Tuning a nanobody against a DUF2007 domain

The target was a small DUF2007 domain-containing protein from Alphaproteobacteria. Its site brought together a strand, a loop and a helix near the start of the chain with the last helix and the tail that follows it.

Target sequence: MREILRTNDAVLISYAASLLEDAGIHHAVFDANMSVVEGSLGILPRRLMVEDEKATRAERLLAEAGIGQ

The binder was a nanobody of 125 residues, beginning from this sequence: EVQLVESGGGLVQPGGSLRLSCAASGFTISNNVMAWFRQAPGKEREGVSGILVAIGRTYYADSVKGRFTISSDNAKNTVYLQMNSLRPEDTAVYYCARAILNVRNLTFIPVEGYWGKGTLVTVSS

Co-folded model of the target and the binder:
């Protein structure tokens, strides 16, 4: 699997994942290694992952919606 | 043919307010990121505010946060920028654009062919 988006914005990750789901692109969201001290600020990045074979299509789909990196 | 037409600029005193409008045609704003940029004389163009229209998520440059509000109206295919508590340093030509949000640094890159001619805002006594 390949990372196509990395951000600490949970709303943005959720929306991007929904675009992939609507397009039938299998995906997973991985949290970056969260150090569990109380007050982990929620600023650690989340990673939107897709199959390597679909990564270019997924990135193009996100860019058409205005989501890039 | 894609067009973005900005309106609502003008001369206003410091502390005043203006509302800019950006009417889009040739594409639908509803599944796009739309953004406002500005360029003052002798300065580089800078991003002011953006909106991911489908979910209403908004972004602001630190210099305008709390004073400016971006919004959209899908039925009118139009984006707005409400500018309150205007300052002389807000003087610029304001441009509306379709944009790509860079999620790493929360900046906007305008999409070639998807921006307007701008509307002048002058904040002066």
């Amino acid at each position: 699997m390949r990372e196509i988006l990395r951000t600490n914005d949970a709303v943005l990750i959720s929306y991007a994942a929904s675009l992939l789901e609507d397009a039938g692109i299998h995906h997973a969201v991985f949290d970056a290694n969260m150090s569990v001290v109380e007050g982990s600020l929620g600023i650690l990045p989340r990673r939107l992952m897709v199959e390597d074979e679909k990564a270019t299509r997924a990135e193009r789909l996100l860019a058409e919606a205005g989501i890039g990196q | 043919e894609v067009q973005l037409v900005e309106s609502g600029g003008g001369l206003v005193q410091p502390g005043g307010s203006l509302r800019l409008s950006c009417a889009a045609s040739g594409f639908t704003i509803s599944n796009n990121v739309m953004a406002w940029f500005r360029q003052a004389p002798g300065k580089e163009r800078e991003g002011v505010s953006g909106i991911l229209v489908a979910i209403g998520r908004t972004y602001y440059a630190d210099s305008v946060k709390g004073r400016f509000t971006i919004s959209s109206d899908n039925a009118k295919n139009t984006v707005y920028l409400q500018m309150n508590s205007l300052r002389p340093e807000d003087t610029a030509v304001y441009y509306c654009a379709r944009a790509i949000l860079n999620v790493r640094n929360l900046t906007f890159i305008p999409v070639e062919g998807y921006w307007g001619k701008g509307t002048l805002v002058t904040v002066s006594s």

Residues are numbered sequentially along each chain, not by an antibody scheme. All structures and binding changes here were computed, and none was checked by experiment.

In the starting model, the binder's CDR2 loop met the target's D9, V11 and Y15. CDR3 ran along the target's tail, hydrogen bonding to the backbone of G66 and G68, while CDR1 touched G66. Each step made one or more swaps in the parent, meaning the best design so far, and was compared with it.

With L101→Y, the binder's predicted hold on the target loosened. In CDR3, L101 had made backbone hydrogen bonds to the target's G66 and G68. Tyrosine kept them and added a contact with the target's L12. The contacts did not explain the loss, but they showed that touching more of the target need not improve a design. The parent stayed.

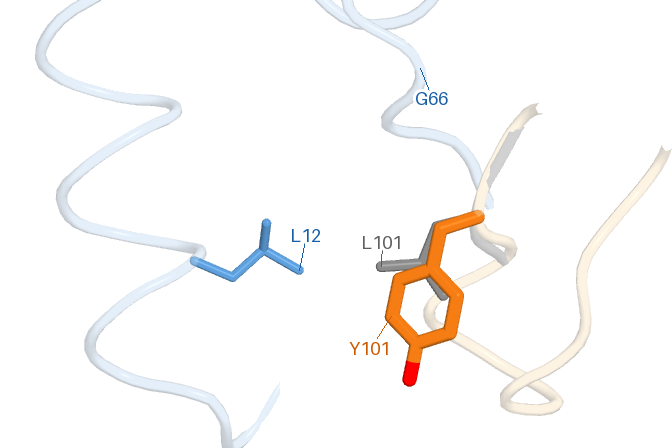
L101→Y near the target's L12 and G66, with the old side chain in gray, the new one in orange and target residues in blue. The close-ups each come from a single predicted structure, whose polar contacts are dashed; the description keeps to bonds found in a majority of the models.

Next came L101→Y/R104→A/I109→V, all in CDR3, which was predicted to hurt binding badly. In the parent, L101 bonded to the target's tail, R104 lay against its Q69, and I109 had no lasting contact. The variant could not be placed reliably on the target, so there were no new contacts to read and no single swap to blame. It was dropped.

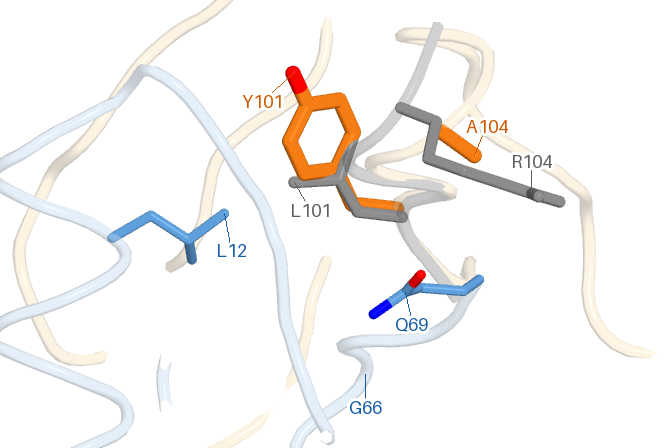
L101→Y and R104→A with the target's L12, G66 and Q69.

The outcome of L101→F was a predicted loss of binding. Like tyrosine, phenylalanine kept the backbone bonds and reached the target's L12. Elsewhere, the binder's Y59 gained a hydrogen bond to the target's D9, while the binder's L52 lost touch with Y15. Both rings had fallen short in this parent, so tyrosine's hydroxyl was unlikely to be the whole problem. Leucine stayed.

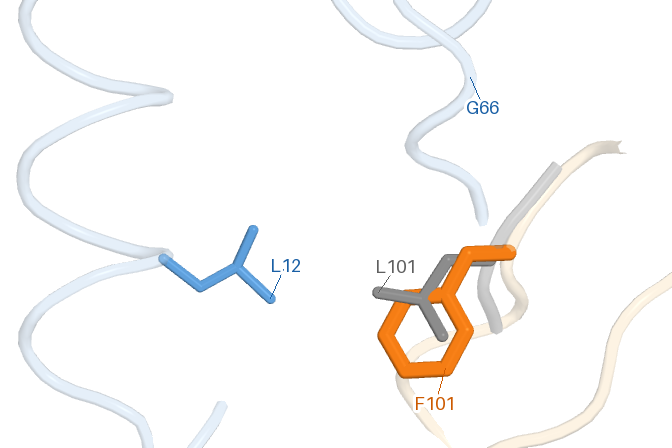
L101→F beside the target's L12 and G66.

For R104→L, the prediction was sharply reduced binding. A long, charged side chain next to the target's Q69 became a shorter, oily one, and the model no longer settled on a dependable binding position. That lone contact hardly accounted for so large an effect. The swap was not kept.

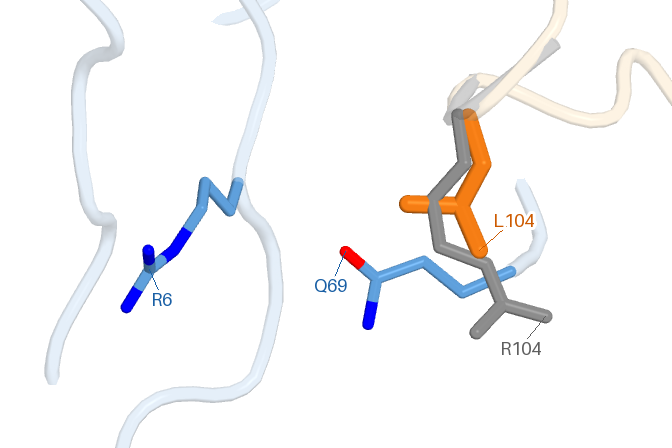
R104→L with the target's R6 and Q69.

The next swap was N32→I, and its predicted effect was a tighter hold. This CDR1 position only grazed the target's E64 and A65, before and after, so the contacts offered no explanation. A branched, nonpolar side chain may have steadied the loop or suited its surroundings better than an amide. The I32 design became the parent.

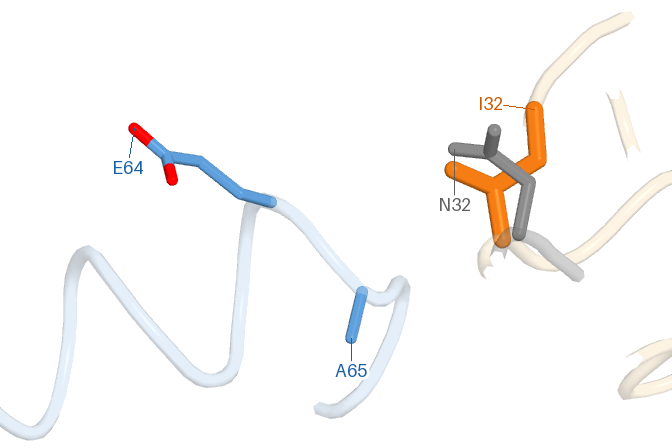
N32→I near the target's E64 and A65.

With R57→Y, the modelled hold was essentially unchanged. In CDR2, arginine had formed a salt bridge with the target's D9 and rested against D9 and V11. Tyrosine touched the same residues and replaced the salt bridge with a hydrogen bond. A neutral donor apparently served the aspartate about as well as a positive charge. The parent kept R57.

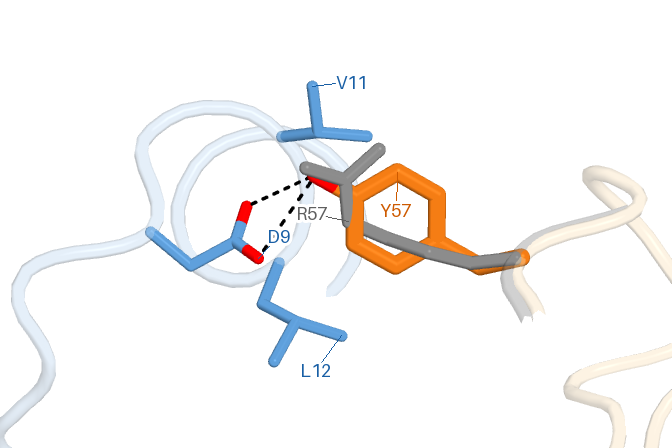
R57→Y with the target's D9, V11 and L12.

Then R104→L was tried in the I32 parent, where it made no real difference to predicted binding. Leucine lay against the target's Q69, as arginine had. The same swap had been very costly before N32→I, so its effect depended on the rest of the binder, perhaps because the newer parent sat more securely. It was not adopted.

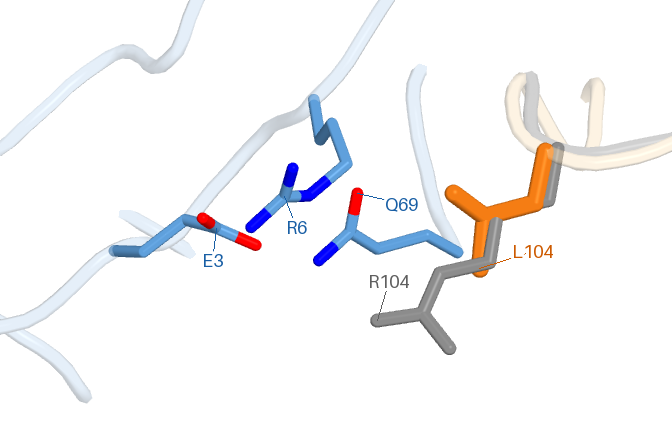
R104→L with the target's E3, R6 and Q69.

The outcome of I32→L was no real change in computed binding. Leucine brushed the target's E64 and A65 as lightly as isoleucine had. Since the two isomers did about equally well, the earlier gain over asparagine probably owed more to nonpolar character than to exact shape. I32 remained.

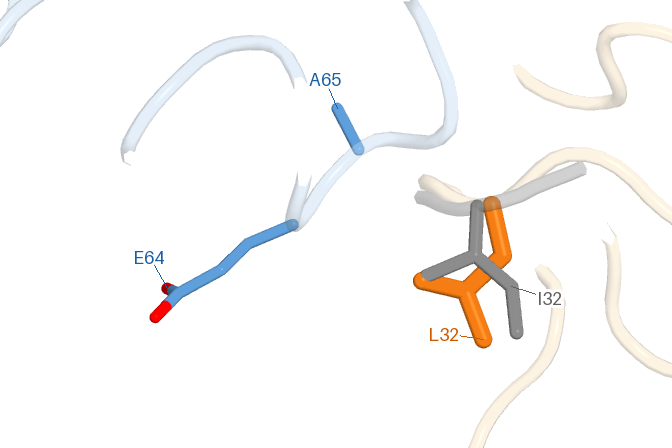
I32→L near the target's E64 and A65.

For R57→Y/L101→F/R104→L, the prediction was binding on a par with the parent. Y57 traded the salt bridge for a hydrogen bond to the target's D9 and touched L12 as well as V11. F101 also reached L12 while keeping its backbone bonds, and L104 stayed against Q69. Phenylalanine, unfavorable alone in the starting design, was tolerated in this company, but the parent was not replaced.

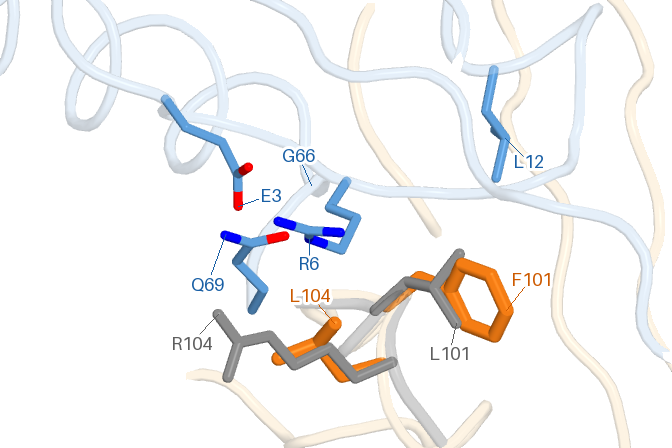
L101→F and R104→L with the target's E3, R6, L12, G66 and Q69.

The swap R57→K left the predicted hold neither tighter nor looser. Lysine preserved the salt bridge with the target's D9 but gave up the contact with V11. Arginine, tyrosine and lysine had now performed alike, and what they shared was a polar group able to pair with D9. The parent stood.

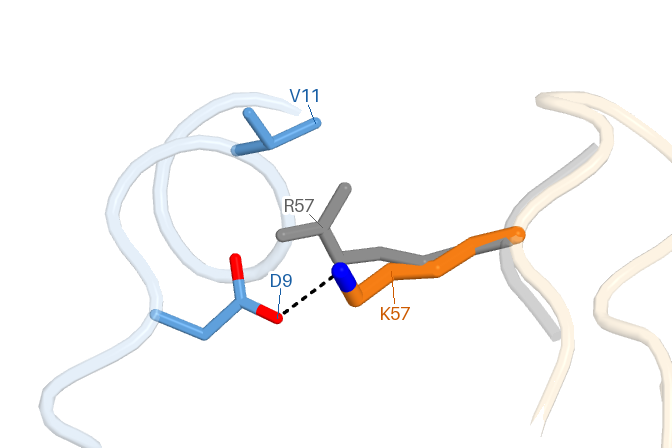
R57→K beside the target's D9 and V11.

With I55→V/Y59→F/L101→S, the predicted hold loosened greatly. In the parent's CDR2, I55 leaned on the target's Y15 and Y59 skimmed D9 and L12, while L101 bonded to the tail. The swaps shortened one nonpolar side chain, removed a hydroxyl and made another side chain small and polar. Any of these could have mattered, and no trustworthy complex emerged to separate them. The set was discarded.

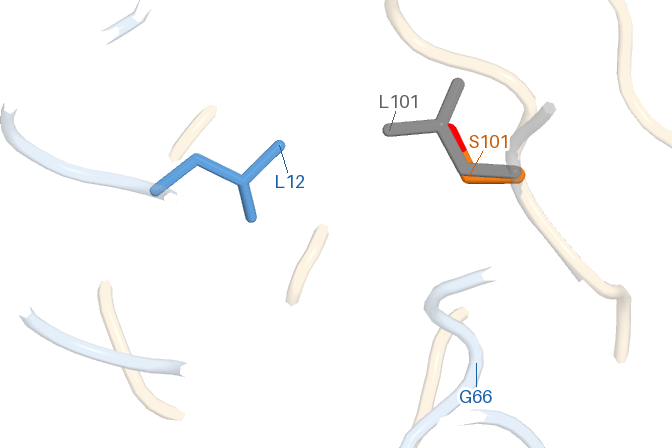
L101→S, overlaid on the parent's pose, with the target's L12 and G66.

Next was V33→H/L101→N/N102→H, which was expected to hurt binding severely. In the parent all three positions faced the target's tail: V33 and L101 at G66, and N102 at Q69. The variant's position on the target was too uncertain to interpret. As in the previous step, a polar residue at 101 accompanied a large loss, though other swaps came with it both times. None was carried forward.

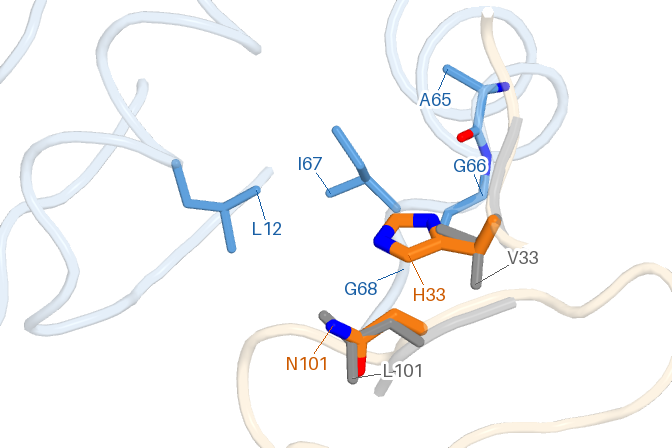
V33→H and L101→N, overlaid on the parent's pose, with the target's L12, A65, G66, I67 and G68.

The outcome of V33→M/R57→Y/L101→F was a predicted gain in binding. In CDR1, M33 kept valine's contact with the target's G66 and added a backbone hydrogen bond to A65. Because that bond used main-chain atoms, it suggested a small shift in how the loop sat. Y57 hydrogen bonded to D9 in place of the salt bridge and touched V11 and L12. F101 joined it at L12, still bonded to G66 and G68, and the binder's unchanged I100 gained a contact with the target's I67.

Y57 and F101 had brought no gain when combined with L104, which made M33 a plausible contributor, but it was never tested alone. All three swaps went into the new parent. In this design the binder's R104 also formed a salt bridge with the target's E3, while lying close to the like-charged R6.

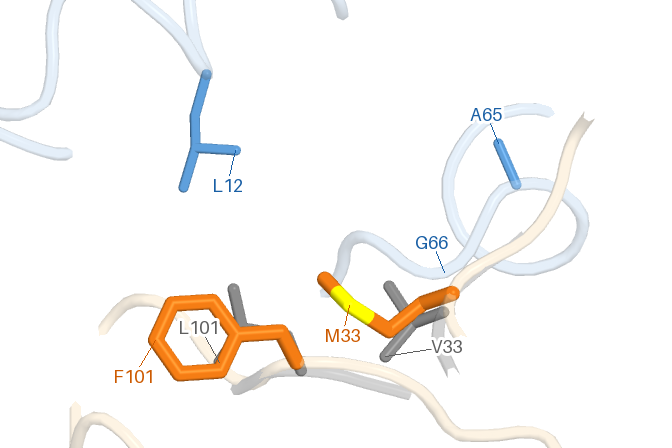
V33→M and L101→F with the target's L12, A65 and G66.

For L52→I, the prediction was little or no effect on binding. In CDR2, isoleucine kept leucine's contact with the target's Y15 and added I67, but the binder's A54 slipped off Y15. The gain and loss may have offset each other. L52 was retained.

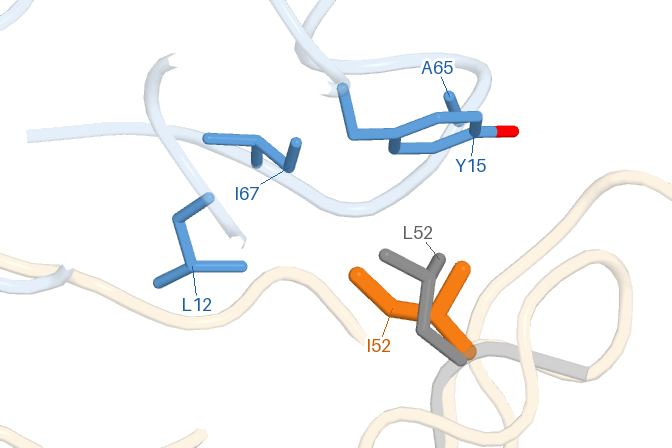
L52→I with the target's L12, Y15, A65 and I67.

The swaps I32→L/L52→I/R104→Q gave a looser predicted hold. L32 still only grazed the target's E64 and A65, and I52 stayed on Y15. Q104 hydrogen bonded to Q69 and the backbone of R6 but lost the salt bridge with E3. Elsewhere, the binder's Y59 bonded to D9 and its V103 shifted from T7 toward L12 and Q69, while its Y57 left L12 and its I100 left I67. The first two swaps had each been neutral alone, the first in an earlier parent, so suspicion fell on Q104 without proof. The parent stayed.

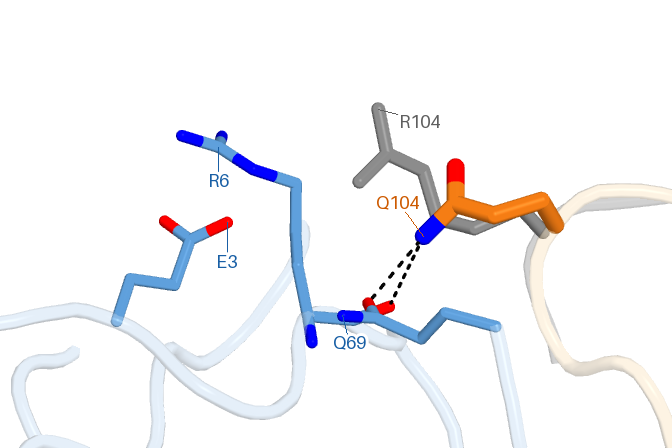
R104→Q with the target's E3, R6 and Q69.

With L52→F/Y57→M/I100→R, the modelled hold became much looser. F52 spread beyond the target's Y15 to L12, G66 and I67. M57 kept V11 and L12 but lost D9, which the binder's Y59 picked up. In CDR3, R100 kept G66 and reached G68, but gave up isoleucine's contacts with A63 and I67. The binder's R104 also lost its salt bridge, and V103 left T7. Crowding by the ring, the lost donor at 57 or a charge on a nonpolar patch could each have contributed. The set was dropped.

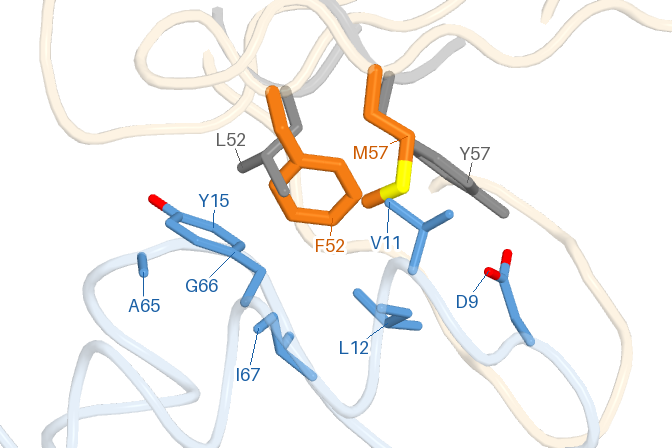
L52→F and Y57→M with the target's D9, V11, L12, Y15, A65, G66 and I67.

Then came R104→H, which was predicted to hurt binding. Histidine still touched the target's Q69 but lost both the contact with R6 and the salt bridge with E3. Being shorter and mostly uncharged, it probably could not stand in for arginine there. That would also fit leucine being tolerated in the previous parent, where the bridge was absent. R104 stayed.

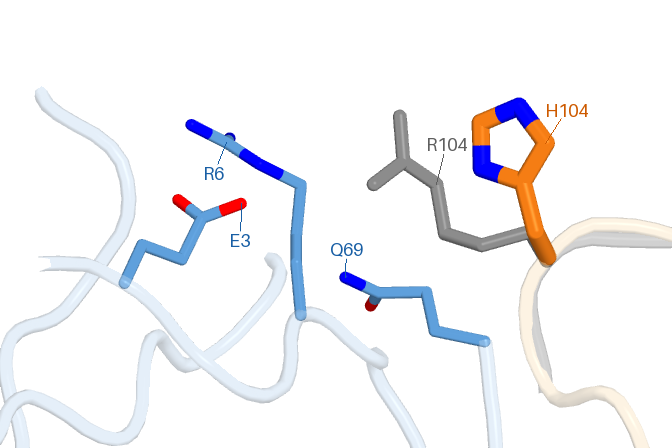
R104→H with the target's E3, R6 and Q69.

The outcome of I55→F was a large predicted loss of binding. Phenylalanine kept isoleucine's contact with the target's Y15 and added V11, but the binder's A54 lost Y15 and its I100 lost I67. The bulkier ring may have wedged CDR2 outward and disturbed the fit as far away as CDR3. It was not kept.

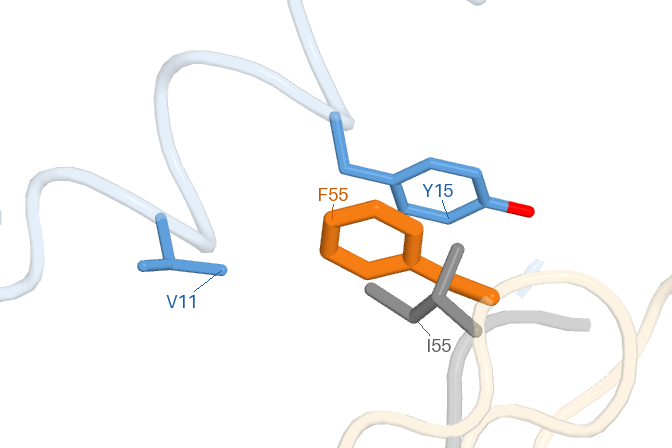
I55→F beside the target's V11 and Y15.

The best design overall carried N32→I/V33→M/R57→Y/L101→F. It was predicted to bind far better than the start, and its interface was modelled with confidence.

Final sequence: EVQLVESGGGLVQPGGSLRLSCAASGFTISNIMMAWFRQAPGKEREGVSGILVAIGYTYYADSVKGRFTISSDNAKNTVYLQMNSLRPEDTAVYYCARAIFNVRNLTFIPVEGYWGKGTLVTVSS

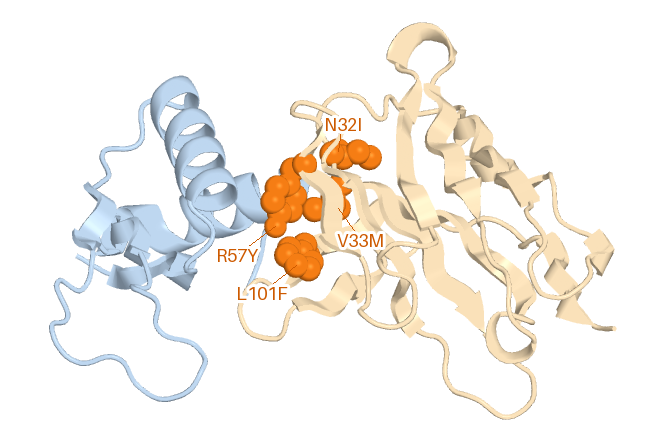
The whole final complex, with the target in pale blue, the binder in pale orange and the side chains that differ from the start as orange spheres.

The predictions favored a binder that gripped the backbone of the target's last helix and tail: R98 bonded to E64, M33 to A65, F101 to G66 and G68, and V103 to G68. Nonpolar side chains filled in around those bonds, with I100 on the target's A63 and I67, V103 on L5 and T7, and F101 on L12. At the edge, binder position 32 did well with isoleucine or leucine. The target's Y15 suited the compact aliphatic group of L52, A54 and I55, and its D9 suited a hydrogen-bond donor or positive charge at binder position 57. In the final setting, arginine was favored at 104, within reach of the target's E3.

The predictions argued against a ring at binder position 55, histidine at 104 and an aromatic at 101 as a lone swap in the starting design. M33, Y57 and F101 were favored as a set. Polar residues at 101, a charge at 100 and a ring at 52 also looked risky, though each was tried only alongside other swaps.